Design review of a minibinder against a Bacillaceae cytosolic protein

The starting design was a 67-residue minibinder that laid two helices across a largely helical face of its target, a cytosolic protein from Bacillaceae.

Target sequence: MAKRDADVHTGYNDLKQVEMFVETAEKMVGQATMQLDPEMLNHAEQAVENARRQLARARQEATGVDGDFLARCEQKLTRAEHQLREAQQ

Starting binder sequence: SLRESKEQFIRDVAEVRRQVAEEARNILEAGGGSEEAQREARRLRRNAAITLKLFAKMLERFERRLA

The two are predicted to dock like this:
């Protein structure tokens, strides 16, 4: 219990922020690919780029305990990047 | 429809705003208002501002297409 409280103060909040950025990128890519609008695709691309930077930062600071969570974030972001590339063909 | 897509996106934006506000509150409550907690809350808000700016640009595009 005390360890989880400490994780909430520092480590857990960083992981929560990464999740928010990745899920935001997913939402923007979904809308941009549904609309196939060049401006929306450009904004979605920037969101993915930002999420990628935040994920990279979290990985540098992560312990082994957070590995599964960060791997799931990586999978979500990789899928969004693939969708974006397909929409731009 | 384009209008339905915009409305869904607005709901997604509102959810992110709520999550940011909730998380900032959680940080401050957990830290008892300490300087460390305030710095962490400001960091969260700065990071969120990048995302919210991109949301605003996408909403502007929705609006231009619907005009």

The binder's first helix ran past target Met20, Lys27, Met28 and Gln35. Its second covered target Phe21, Thr24, Met28 and Met40 and ended in arginines paired with target Asp37 and Glu39. All structures were computed, so every effect on binding is a prediction rather than a measurement. Each binder mutant was compared with the parent sequence, the best design up to that point.

Asp12→Glu/Met58→Glu changed a first-helix contact with target Lys27 and a second-helix contact with target Met28 and Met40. With these mutations, the binder's predicted hold loosened greatly. No reliable bound arrangement emerged. A charge among methionines was a plausible cause, but neither mutation was tested alone.

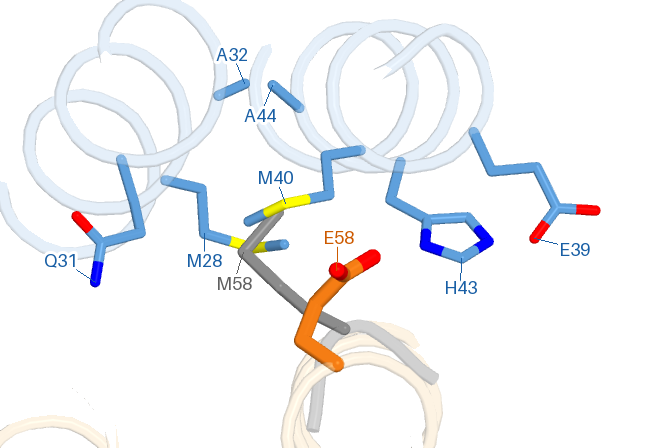
Met58→Glu near target Met28 and Met40, with the old side chain gray, the new one orange and target residues blue. Dashes in these pictures mark polar contacts in a single prediction; only those that persist from model to model count as bonds in the text.

Arg43→His replaced a second-helix arginine that formed a salt bridge with target Asp14 but lay against the similarly charged target Arg57. The mutant showed essentially no change in predicted affinity. Histidine only grazed target Arg57, so the losses of attraction and repulsion may have canceled.

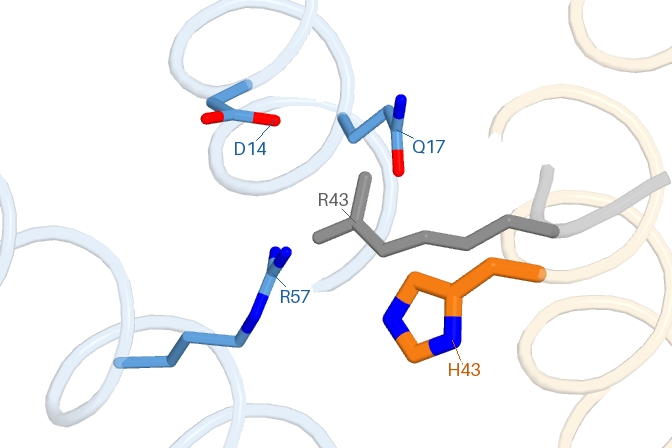
Arg43→His with target Asp14, Gln17 and Arg57.

Glu23→Ile altered a first-helix residue that scarcely reached target Asn13 and Lys16. The computed effect was favorable for binding. Isoleucine settled against target Lys16, Gln17 and Met20, whose side-chain carbons probably suited a nonpolar neighbor. This mutant became the parent sequence.

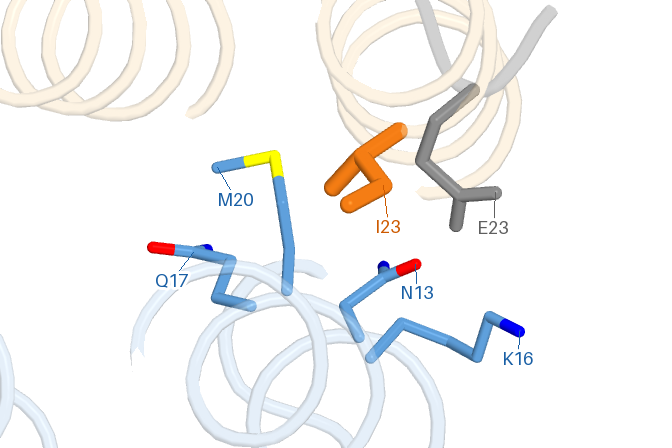
Glu23→Ile with target Asn13, Lys16, Gln17 and Met20.

Asn47→Tyr enlarged a second-helix residue that touched target Phe21 and made a backbone hydrogen bond with target Asn50. The modeled hold was about the same. Tyrosine met target Phe21 and Gln54, perhaps making up for the hydrogen bond it lost.

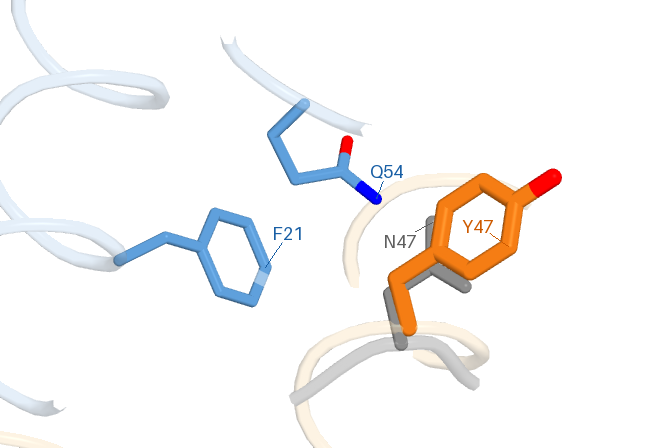
Asn47→Tyr with target Phe21 and Gln54.

Arg43→Gln/Lys57→Leu removed second-helix charges, the arginine beside target Gln54 and Arg57 and the lysine against target His43. Predicted affinity hardly moved. Glutamine only brushed target Arg57, while leucine kept the histidine contact. Binder Glu40 lost its salt bridge to target Arg57, possibly offset by a new hydrogen bond from binder Asn47 to target Gln54.

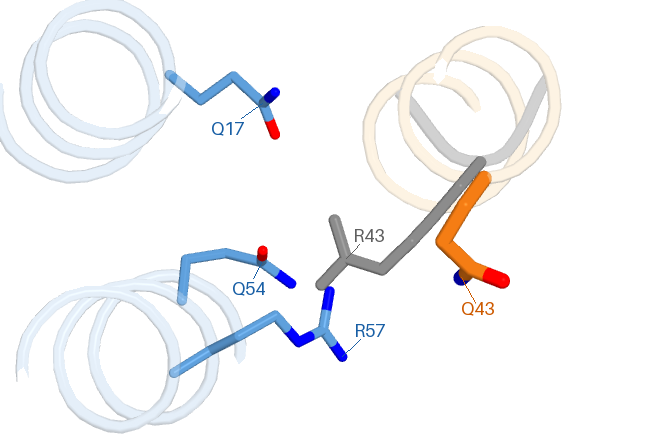
Arg43→Gln with target Gln17, Gln54 and Arg57.

Gln19→His changed a first-helix residue resting on target Met20. The predicted effect on binding was neutral. Histidine apparently served as well against that methionine, and a new salt bridge between binder Glu15 and target Lys27 brought no evident benefit.

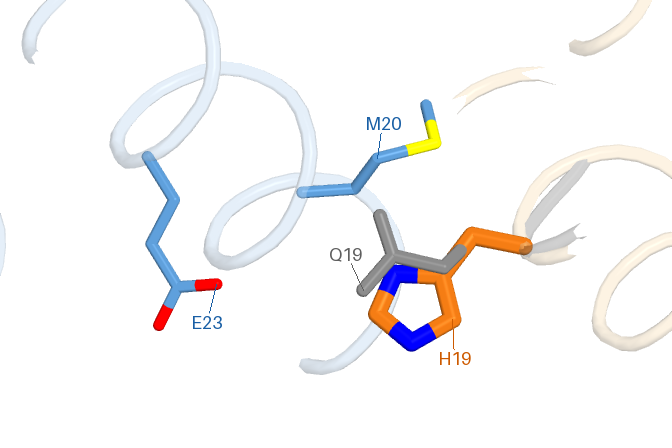
Gln19→His with target Met20 and Glu23.

Glu36→Lys/Lys57→Gln reversed a second-helix charge near target Asp5 and replaced the lysine against target His43. The computed hold stayed much as it was. Lys36 found no lasting partner, while Gln57 hydrogen-bonded to the target histidine. Repulsion from target Asp5 may therefore have cost little.

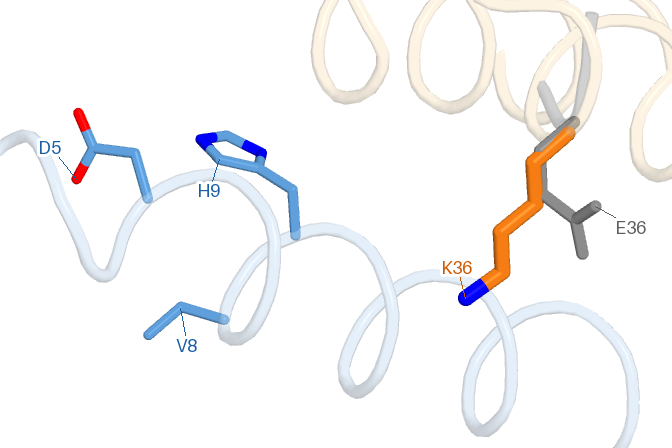
Glu36→Lys with target Asp5, Val8 and His9.

Glu40→His replaced a second-helix glutamate that touched target Val8 and His9, hydrogen-bonded to target Gln17 and paired with target Arg57, though close to the acidic target Asp14. Modeled affinity was about equal to that of the parent sequence. Histidine hydrogen-bonded to target Asp14 and Gln17, which may have balanced the lost salt bridge and packing.

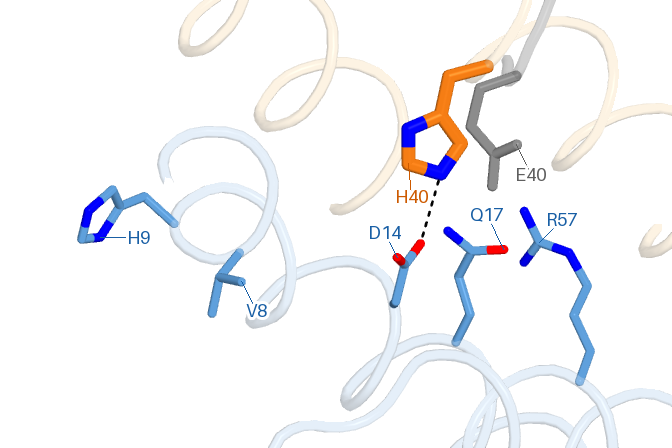
Glu40→His with target Val8, His9, Asp14, Gln17 and Arg57.

Lys57→Leu, this time alone, changed the side chain lying against target His43. It was predicted to be neutral for binding. Leucine kept the contact, as glutamine had, suggesting that a positive charge was unnecessary there.

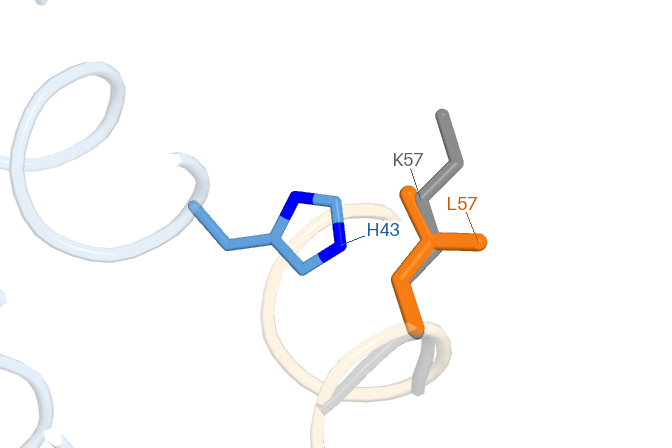
Lys57→Leu with target His43.

Val16→Glu/Leu54→Ala altered a first-helix valine against target Thr24 and a second-helix leucine against target Met28, His43, Gln46 and Ala47. With this pair, the predicted hold tightened. Glu16 lay along target Met20 and hydrogen-bonded to target Thr24, while Ala54 kept only target Met28. Binder Asn47 gained a hydrogen bond to target Gln54, and binder Ala48 and Thr51 reached target Phe21 and Asn50, respectively. The new polar contacts or a closer fit around alanine could have helped, but the mutations were not separated. Both entered the parent sequence.

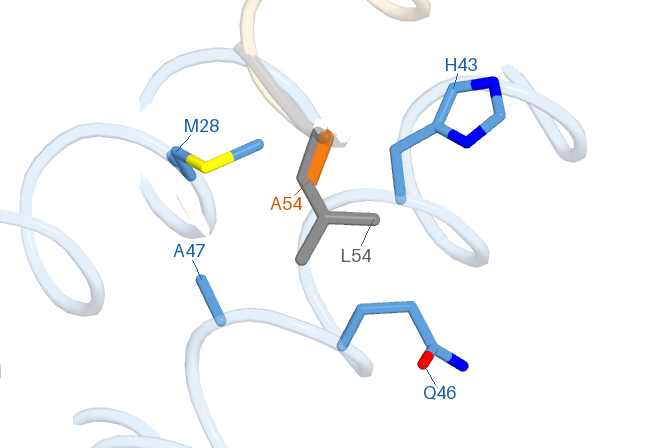
Leu54→Ala with target Met28, His43, Gln46 and Ala47.

Gln19→Phe/Lys57→Tyr put aromatic rings at the positions touching target Met20 and His43. The mutant showed a large loss in predicted affinity. Both rings kept those partners, but binder Ser5 switched its hydrogen bond from target Gln35 to Gln31, and binder Thr51 left target Asn50. The added bulk may have shifted the binder, at a cost that new salt bridges to target Lys27 did not repay. Neither ring could be blamed alone.

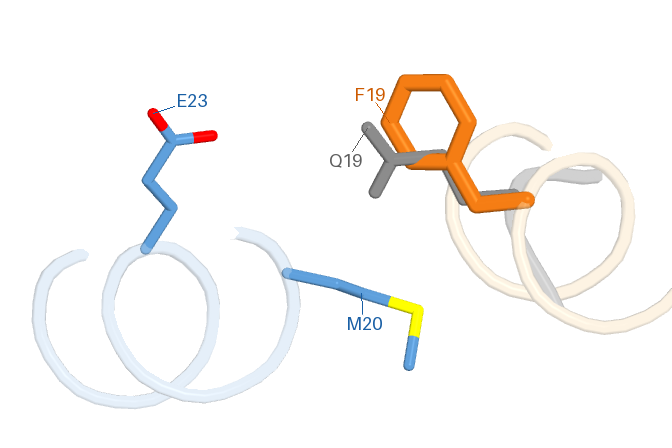
Gln19→Phe with target Met20 and Glu23.

Asn47→Leu replaced the asparagine that now touched target Phe21 and hydrogen-bonded with target Asn50 and Gln54. The computed effect was strongly unfavorable for binding. Leucine retained only target Phe21, and binder Ala48 and Thr51 lost contact with that ring. Tyrosine, tolerated in an earlier parent sequence, had reached target Gln54, so this position seemed to need a side chain able to meet polar and aromatic neighbors together.

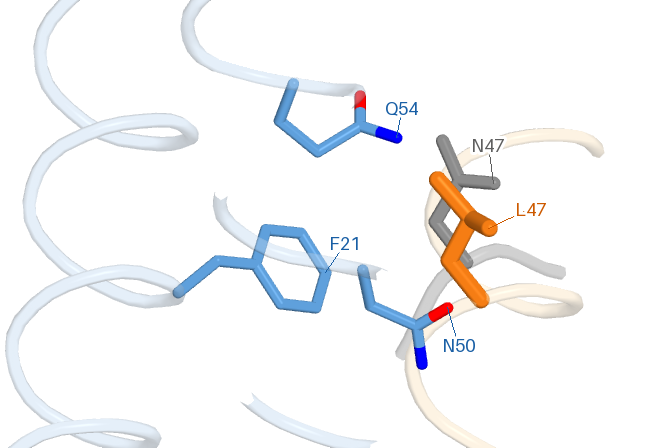
Asn47→Leu with target Phe21, Asn50 and Gln54.

Ala48→Leu enlarged a small second-helix residue sitting against target Phe21. The modeled hold loosened sharply. Leucine only skimmed the ring, and binder Thr51 lost target Phe21 and Asn50. The space was probably too tight for leucine, forcing this stretch of helix away.

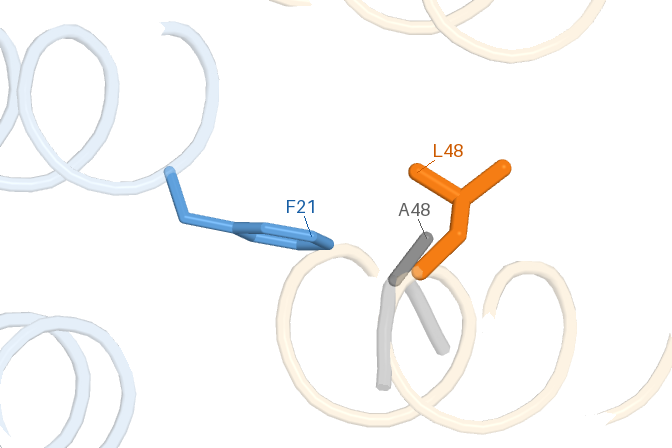
Ala48→Leu with target Phe21.

Glu36→Leu removed the charge from a residue then touching target Ala6. There was no appreciable change in predicted affinity. Leucine spread across target Asp5, Val8 and His9, but these contacts near the target's amino terminus may have been too peripheral to matter.

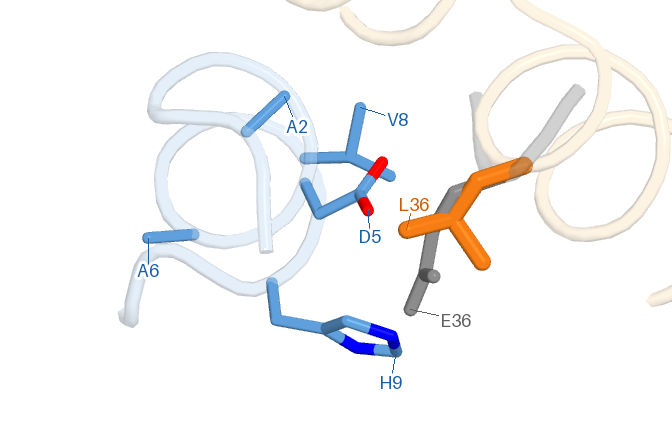
Glu36→Leu with target Asp5, Ala6, Val8 and His9.

Met58→Val shortened a side chain nestled among target Met28, Met40, His43 and Ala44. The modeled effect on binding was neutral. Valine kept only target Met40 and His43, and binder Glu16 lost its hydrogen bond to target Thr24. A smaller nonpolar residue apparently sufficed.

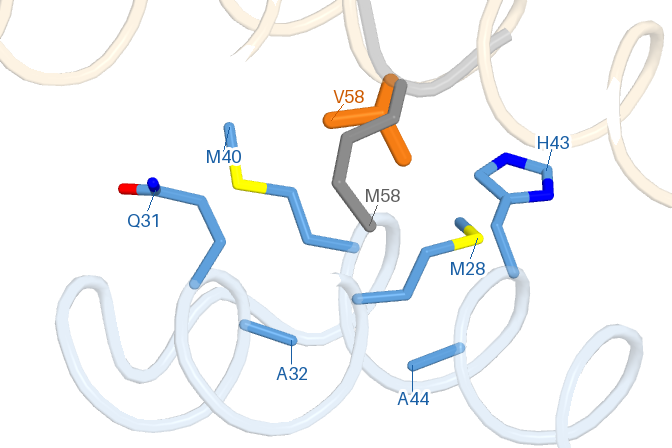
Met58→Val with target Met28, Met40, His43 and Ala44.

Phe55→Met exchanged a second-helix ring lying on target Thr24 and Met28 for a flexible chain. With methionine, the predicted hold tightened. It kept both partners, while binder Thr51 traded packing against target Asn50 for a hydrogen bond and binder Ala54 left target Met28. Methionine perhaps conformed better to the surface, and it was carried into the parent sequence.

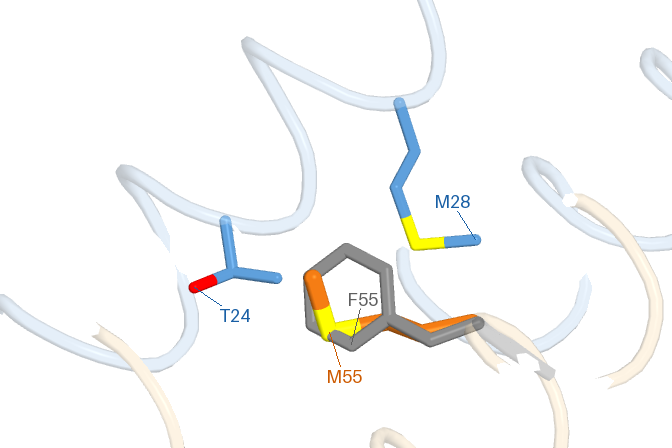
Phe55→Met with target Thr24 and Met28.

Arg64→Ala removed an arginine near the end of the second helix that formed a salt bridge with target Glu39. Computed affinity remained about the same. Alanine made no lasting contact, but binder Arg61 also paired with that glutamate and may have made the bridge redundant.

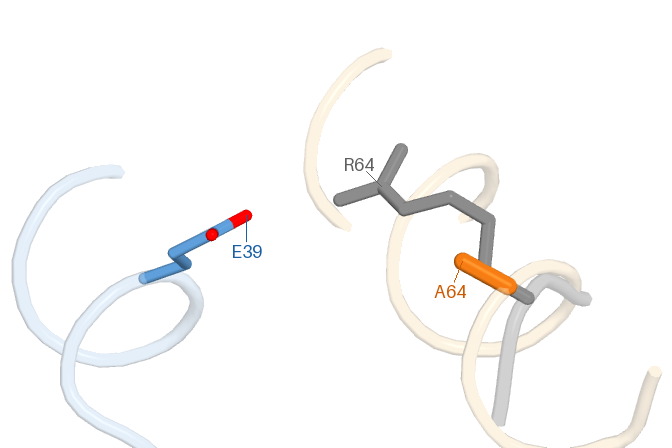
Arg64→Ala with target Glu39.

The best design overall carried Val16→Glu/Glu23→Ile/Leu54→Ala/Phe55→Met. Its predicted binding ranked far above that of the starting design, and its interface was modeled with confidence.

Final binder sequence: SLRESKEQFIRDVAEERRQVAEIARNILEAGGGSEEAQREARRLRRNAAITLKAMAKMLERFERRLA

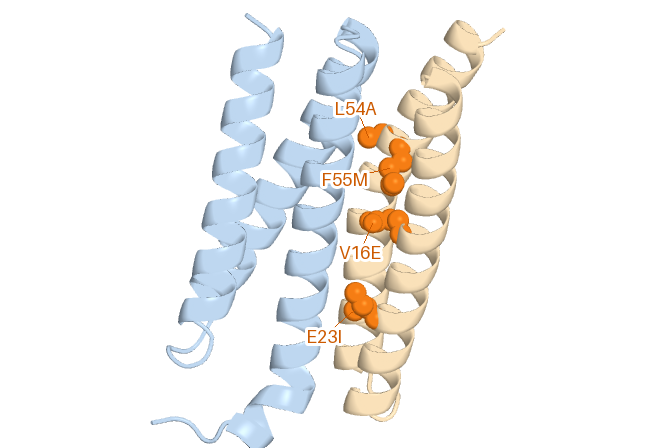
The whole final complex, with the target pale blue, the binder pale orange and side chains that differ from the start as orange spheres.

The predictions favored a close, mostly nonpolar fit along the target's helices: binder Ile23 against target Lys16, Gln17 and Met20, flexible Met55 against target Thr24 and Met28, and methionine or valine at binder position 58 beside target Met40. Binder Glu16 and Ala54 were favored as a pair. Around target Phe21, they favored a small residue at binder position 48 and one at 47 that also reached target Gln54. Binder Arg61 and Arg65 supplied salt bridges to the target's acidic patch, though neither was varied, while binder positions 36, 40, 43 and 64 tolerated the substitutions tried.

The predictions argued against leucine at binder position 47 or 48, against Phe19 combined with Tyr57, and against Glu12 combined with Glu58, where the likely lesson was to keep charge out of the target's methionine-rich patch.